The target was an EfeO-type cupredoxin-like domain-containing protein from Leucobacter. Its site comprised an acidic loop, neighbouring strands and proline-containing loops, and the binder was a 114-residue nanobody.

Target sequence: MLAILLSVGLAGCAAGKPPVVPSDDDAKVAVTVRVVDNSFEPSEITIDAGQAVNWVFEGPSSEHDVVADDGSFVSELMRSGSYTHVFTDAGSFDYLCSTHPEMRGNVTVE

Starting nanobody sequence: QVQLVETGGGLVQPGGSLRLSCTASGFTFSTKTMTWYRQAPGKQRELVAVILAVYNFTNYTDSVRGRFTISRDNTKNMVYLQMNSLKPEDTAVYYCNVWGSDSWGQGTQVTVSS

Modelled complex:
């Protein structure tokens, strides 16, 4: 029974995460968002099409990621590091942390 | 206008199961992340579960992980919460919501008592 509980819990946690999208490490960053224990700071930003956002993971305790609702940007889980995405199309892009779904953010691209 | 209608609550003994349903309208359901929240008497509303529109990604607060399962049916604009192994601590009014909305339904009462 212990192994079943652990397996169900792990499967339930990890099921359905969109595939990781490689970071755009060569892009010039327009806006930096801090990823700290249980918030994106700032949580709402506006950029122009063609600009990049850089998420800097500062923890210190928890791993976090950025997961777009539409799967267009998806980072790995990180306690520290950064992830960059270039937004080529105008639109509104909601995202969350897969392990802390109360952590929400939005990028509006004009 | 966002409208959300929760059903399926009731009185159940510890260890029992319930399945909650949420009918959603007033937005493009198939493209939005849906959530379940709950609010116990005298407490703040807390997140229970989340499901993304794509990839069927789900996640849960730690206290329900392994016992609750969120699911959705985009053809019916419905979100579900299967609640198993219910505990008295799960007693609350349960609400579904669409991320970023301030519109709430009436909720559905779940009461777990011995």

All structures and effects on binding were computed rather than measured. Numbering ran sequentially along each chain, not by an antibody scheme, and every replacement was made in the binder.

At the start, binder Thr33 in CDR1 hydrogen-bonded to target Asp69. CDR2 spanned the target's Gly16 to Pro19 loop, the acidic pair Asp69 and Asp70, and Leu96, Ser98 and Pro101. Binder Trp99 in CDR3 lay against target Asp94, Arg104 and Gly105.

The first mutant was built from the starting design with arginine in place of Thr33, histidine in place of Phe57, isoleucine in place of Thr58 and glutamate in place of Trp99. It was predicted to be the weaker binder. No reliable pose emerged, so the cause was unclear, although Thr33, Phe57 and Trp99 had all touched the target. The starting sequence remained the working design.

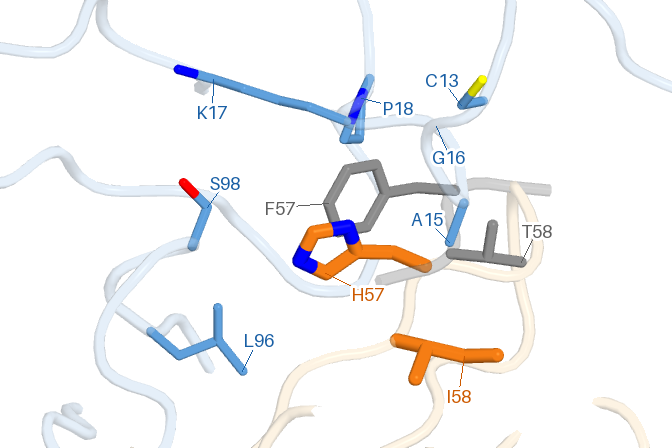
Histidine in place of Phe57 and isoleucine in place of Thr58 near target Gly16, Lys17 and Ser98, with old side chains gray, new ones orange and target residues blue. Dashes in these pictures mark polar contacts in a single prediction; the text goes by what most predictions agree on, which may be fewer bonds.

With isoleucine in place of Val50 and arginine in place of Ala53, both in CDR2, the complex was predicted to form more readily. Val50 had rested on target Pro101, whereas isoleucine met Leu96. Ala53 had lacked a steady partner, but arginine formed salt bridges with target Asp69 and Asp70. Matching the acidic loop's charge plausibly helped, although neither replacement was tested alone. Both entered the working design.

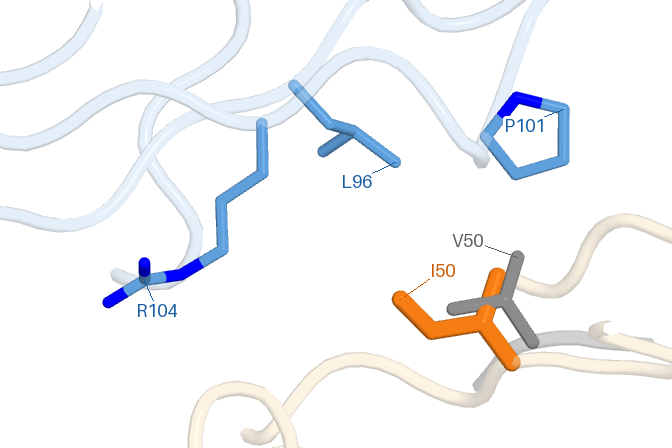
Isoleucine in place of Val50, with target Leu96, Pro101 and Arg104.

For the mutant with lysine in place of Arg53 and glutamate in place of Trp99, predicted affinity decreased sharply. It could not be placed with confidence. Lysine preserved the positive charge, but glutamate put an acid where tryptophan had covered target Asp69, Asp94 and Leu96, so repulsion and lost packing may have contributed.

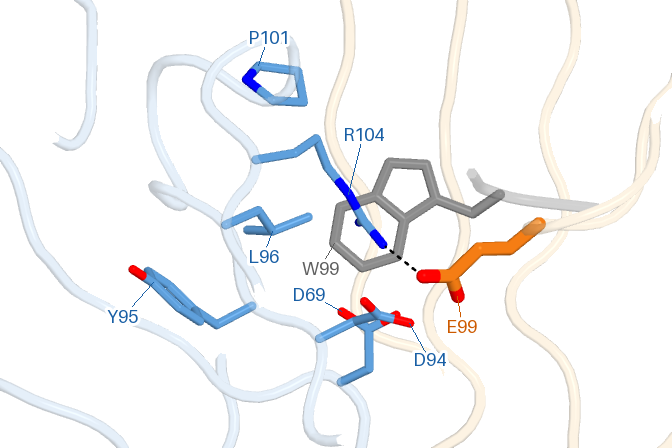
Glutamate in place of Trp99, with target Asp69, Asp94 and Leu96.

Had glycine in place of Leu52 and lysine in place of Phe57 been adopted, the predicted hold on the target would have been much weaker. Leu52 had lain against target Asp69 and Leu96, and Phe57 along Gly16 to Pro18. The new arrangement was uncertain, but glycine offered no side chain to pack, and lysine may have been repelled by target Lys17.

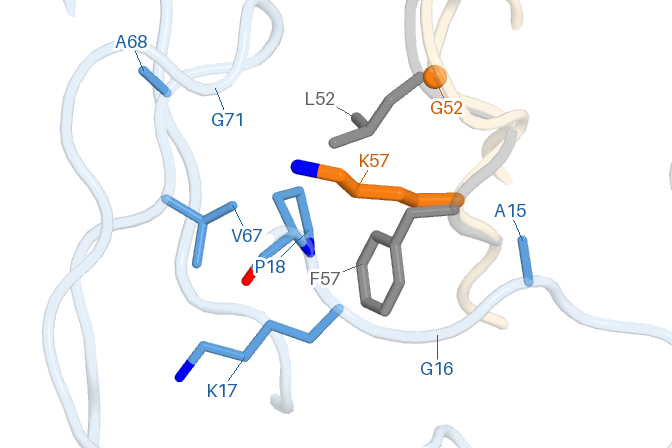
Lysine in place of Phe57 and glycine in place of Leu52, overlaid on the earlier pose, with target Lys17, Pro18 and Val67.

The next mutant carried isoleucine in place of Leu52, histidine in place of Val54, lysine in place of Asn59 and tyrosine in place of Trp99. It was by far the weaker predicted binder, with no dependable orientation. Asn59's hydrogen bond to the backbone of target Ser98 and Val54's contact with target Asp70 were among the interactions at stake, but the effects could not be separated.

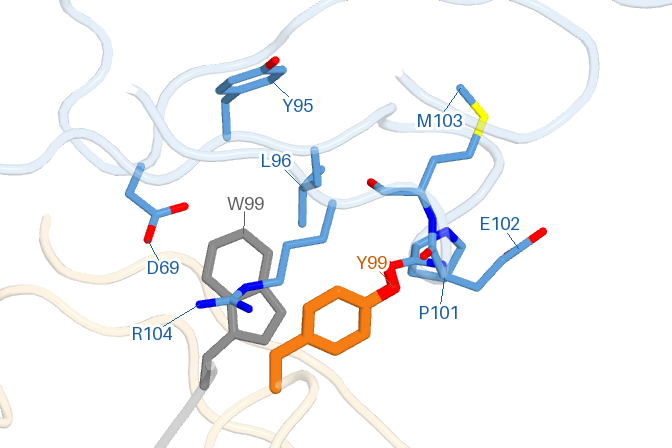
Tyrosine in place of Trp99, with target Tyr95, Leu96 and Arg104.

With leucine in place of Arg53, lysine in place of Phe57 and isoleucine in place of Thr58, the complex was expected to form far less readily. Its geometry was unresolved. Leucine could not reproduce the salt bridges to target Asp69 and Asp70, and lysine again replaced a ring beside target Lys17. Either could have been costly.

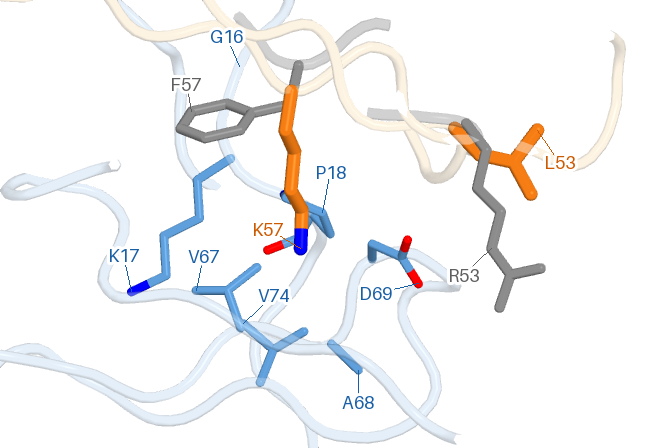
Lysine in place of Phe57 and leucine in place of Arg53, overlaid on the earlier pose, with target Lys17 and Asp69.

With tyrosine in place of Trp99 as the only replacement, computed affinity fell steeply. Tryptophan had spread across target Asp69, Asp94, Tyr95, Leu96 and Arg104, whereas the mutant found no convincing pose. An aromatic ring was thus insufficient in this background, perhaps because tyrosine covered less surface or its hydroxyl was poorly accommodated.

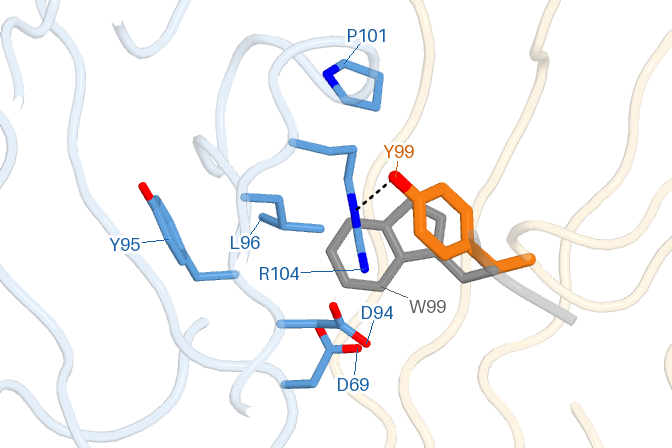
Tyrosine in place of Trp99, with target Asp69, Asp94 and Leu96.

Given aspartate in place of Thr33, proline in place of Arg53, methionine in place of Phe57 and arginine in place of Trp99, the binder was predicted to hold the target about as tightly. Proline still touched target Asp69 but gave up the salt bridges. Binder Asp33 made a backbone hydrogen bond with target Asp69 while bringing like charge close to it and to Asp94. Methionine kept the former ring's partners and added target Val67.

Binder Arg99 formed a salt bridge with target Asp94 and hydrogen bonds to the backbone of Tyr95 and Gly105, though it lay near the positive Arg104, which gained a hydrogen bond from binder Thr35. Gains and losses apparently balanced, and the working design was unchanged.

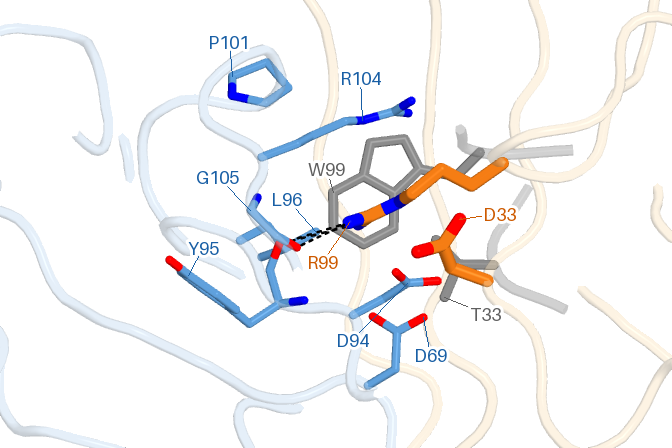
Arginine in place of Trp99 and aspartate in place of Thr33, with target Asp69, Asp94 and Arg104.

A mutant was built with serine in place of Ile50, glutamine in place of Leu52 and proline in place of Val54. It was modelled as a much weaker binder and had no well-defined position. Polar groups had replaced the aliphatic side chains on target Leu96, probably weakening hydrophobic packing, and proline may have distorted CDR2.

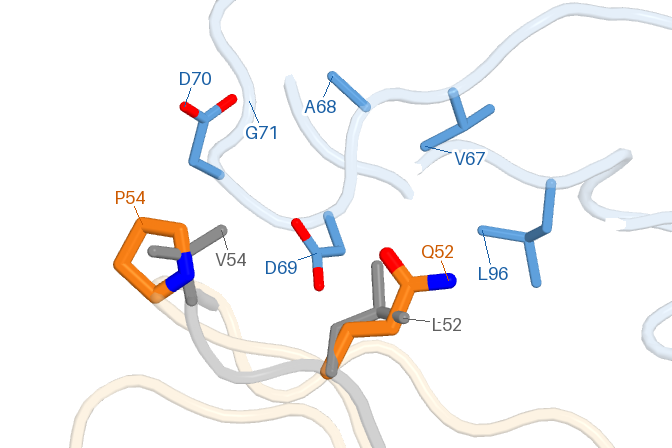
Glutamine in place of Leu52 and proline in place of Val54, overlaid on the earlier pose, with target Asp69, Asp70 and Leu96.

With threonine in place of Asn56, methionine in place of Phe57, arginine in place of Trp99 and phenylalanine in place of Gly100, the modelled complex formed much less readily. No contacts could be assigned. The same methionine and arginine had been tolerated earlier, suggesting that their context mattered. Gly100 had only grazed target Arg104, and a bulky ring there may not have fitted.

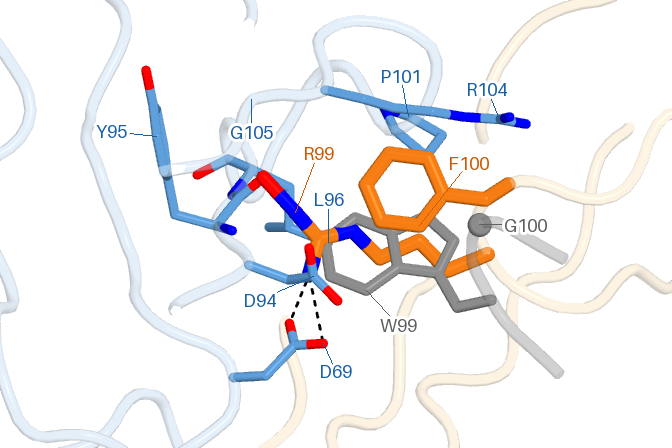
Arginine in place of Trp99 and phenylalanine in place of Gly100, with target Asp94 and Arg104.

For the mutant with tyrosine in place of Phe57, predicted affinity increased greatly. The ring stayed against target Gly16, Lys17 and Pro18 but left Ser98, and binder Leu52 lost its contact with target Leu96. These changes did not explain the gain, and no new hydrogen bond was seen for the hydroxyl. Tyr57 joined the working design.

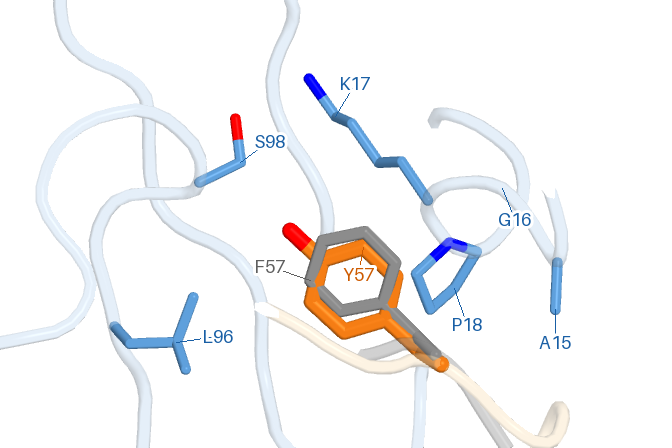
Tyrosine in place of Phe57, with target Gly16, Lys17, Pro18 and Ser98.

Had serine in place of Thr33, alanine in place of Arg53, arginine in place of Tyr55 and phenylalanine in place of Trp99 been adopted, the computed hold would have been far weaker. No trustworthy pose was obtained. Alanine removed the charge paired with target Asp69 and Asp70, and arginine replaced a ring lying on target Pro18 and Pro19, both plausible liabilities.

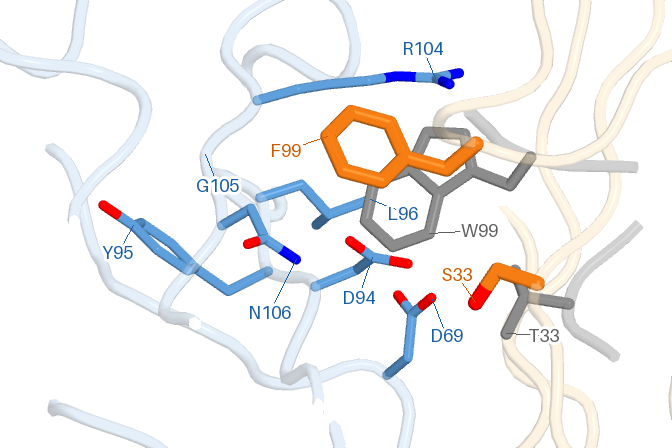
Phenylalanine in place of Trp99 and serine in place of Thr33, with target Asp69, Leu96 and Arg104.

Another mutant had histidine in place of Val54, tryptophan in place of Asn56 and lysine in place of Asn59. It was predicted to be much the weaker binder, and its placement was uncertain. Asn56 had made no steady contact, whereas Val54 had touched target Asp70 and Asn59 had bonded to the target backbone at Ser98. The larger side chains may have crowded CDR2.

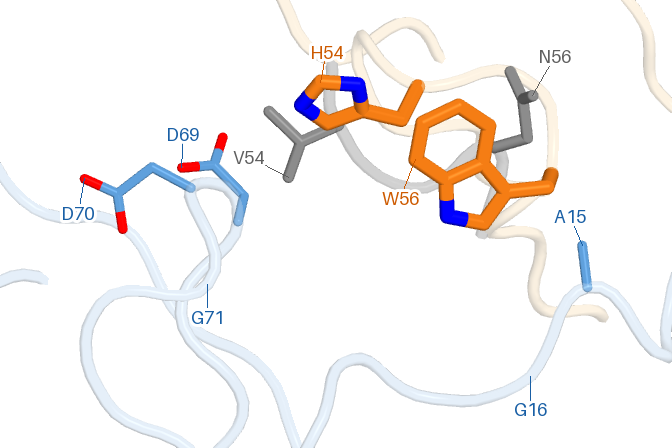
Tryptophan in place of Asn56 and histidine in place of Val54, overlaid on the earlier pose, with target Gly16 and Asp70.

With serine in place of Thr33, phenylalanine in place of Asn59, glycine in place of Ser101 and serine in place of Asp102, the complex was predicted to form more readily. Ser33 preserved the hydrogen bond to target Asp69. Phe59 traded the backbone hydrogen bond for broader packing over target Lys17, Leu96, Ser98 and Pro101, a possible source of the gain. Neither CDR3 position made steady contact before or after.

The pose also shifted. Framework residues Tyr37 and Arg65 of the binder gained hydrogen bonds to target Arg104 and the Thr99 backbone, respectively. Binder Leu52 reached target Pro18, while binder Tyr55 left target Pro18 and Pro19. All four replacements were carried forward.

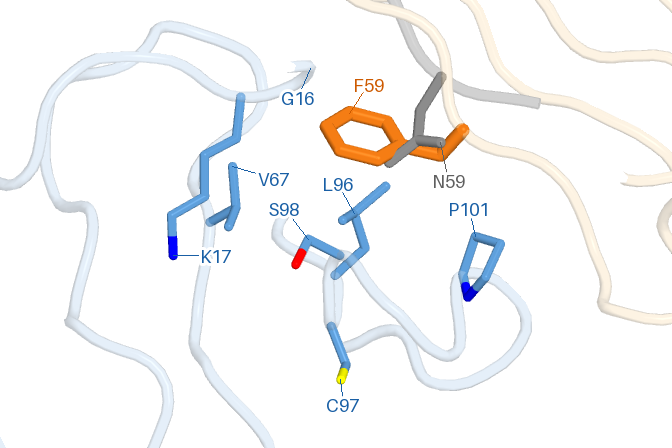
Phenylalanine in place of Asn59, with target Lys17, Leu96, Ser98 and Pro101.

For the mutant with arginine in place of Ser33, glycine in place of Ile50, lysine in place of Tyr55 and glutamate in place of Thr58, expected affinity dropped sharply. No clear binding mode remained. Tyr55 and Thr58 had only brushed the target, so losing the small hydroxyl side chain at target Asp69 and the packing against target Leu96 seemed the likelier causes.

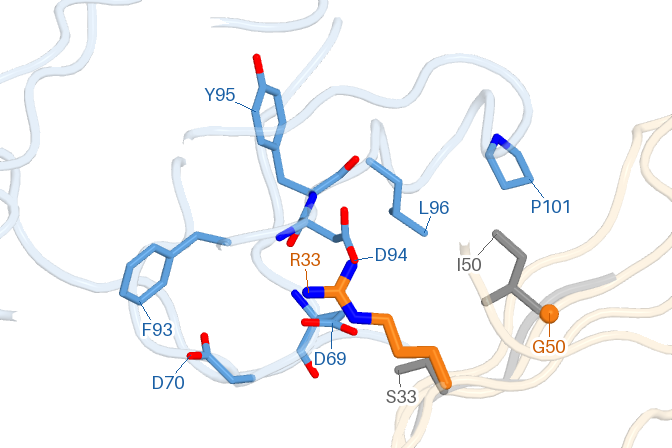
Arginine in place of Ser33 and glycine in place of Ile50, overlaid on the earlier pose, with target Asp69 and Leu96.

Had valine in place of Trp99 been adopted, the target would have been held far more weakly, according to the prediction. The mutant lacked a credible pose. Although hydrophobic, the short, branched valine probably could not span the target surface from Asp69 across Leu96 to Arg104.

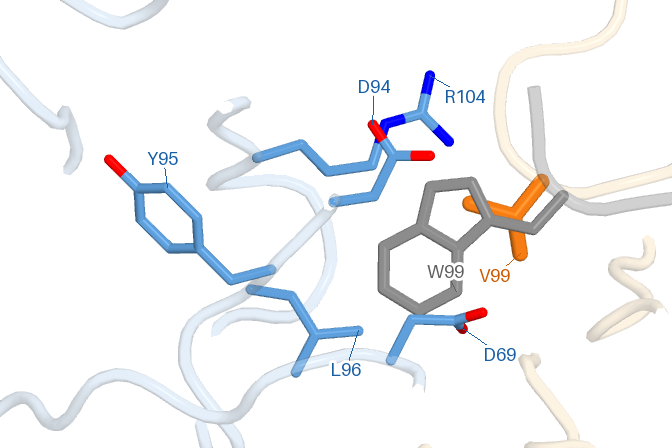
Valine in place of Trp99, with target Asp69, Leu96 and Arg104.

A mutant was built with valine in place of Ile50, methionine in place of Tyr55 and phenylalanine in place of Trp99. It was the stronger predicted binder and became the working design. Valine stayed on target Leu96, and phenylalanine retained tryptophan's partners, suggesting that a smaller, nonpolar ring sufficed here. Methionine made no steady contact, and binder Tyr37 lost its hydrogen bond to target Arg104. The contacts did not account for the improvement.

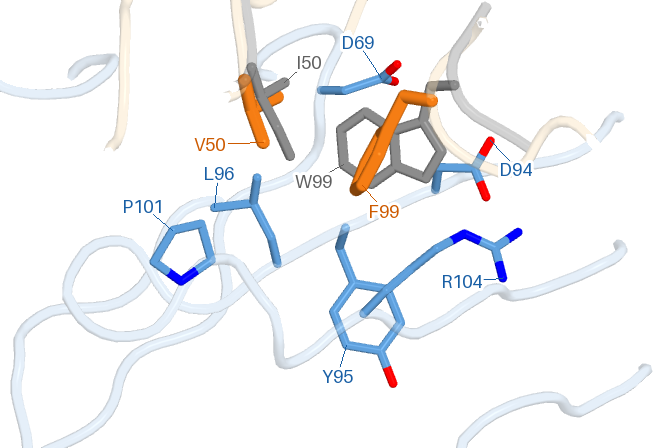
Phenylalanine in place of Trp99 and valine in place of Ile50, with target Asp94, Leu96 and Arg104.

With asparagine in place of Arg53, leucine in place of Val54 and glycine in place of Phe99, the complex was computed to form far less readily. Asparagine merely grazed target Asp69, without salt bridges, and glycine lost all of the ring's packing. Leucine met target Pro18 rather than Asp70, while binder Leu52 lost touch with that proline. Losing charge pairing and aromatic packing together probably explained the decline.

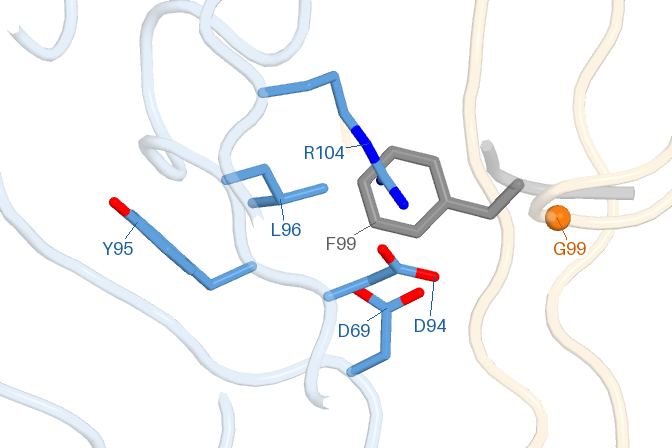
Glycine in place of Phe99, with target Asp94, Tyr95, Leu96 and Arg104.

The best design overall was the working design with Val50 restored, which differed from the start by Ser33, Arg53, Met55, Tyr57, Phe59, Phe99, Gly101 and Ser102. It was predicted to bind far better than the starting nanobody, through a confidently modelled interface.

Final sequence: QVQLVETGGGLVQPGGSLRLSCTASGFTFSTKSMTWYRQAPGKQRELVAVILRVMNYTFYTDSVRGRFTISRDNTKNMVYLQMNSLKPEDTAVYYCNVFGGSSWGQGTQVTVSS

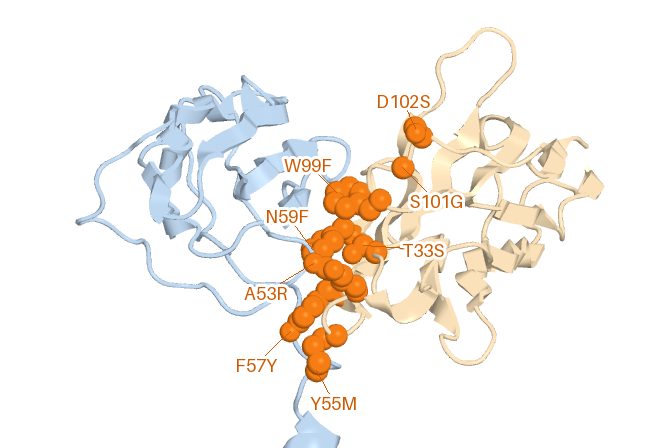
The whole final complex, with the target pale blue, the binder pale orange and side chains that differ from the start as orange spheres.

Overall, the predictions favored a binder that met the target's acidic loop with arginine at position 53 and a small hydroxyl side chain at 33. They favored aliphatic residues at binder positions 50, 52 and 54, against target Leu96, Pro18, Asp69 and Asp70, supported by framework Leu47 and Arg65 along the target's Thr99 to Glu102 loop. The binder's aromatic rings carried the rest: Tyr57 on target Gly16 to Pro18, the only gain isolated to one replacement; Phe59 between target Lys17 and Pro101; and phenylalanine or tryptophan at 99 across the target's strands.

The predictions most clearly disfavored tyrosine and valine at binder position 99, where arginine was tolerated in just one combination. On evidence from combined replacements only, they also argued against glutamate or glycine at 99, glycine or polar residues at 50 and 52, arginine at 33, and lysine at 57 or 59 near target Lys17.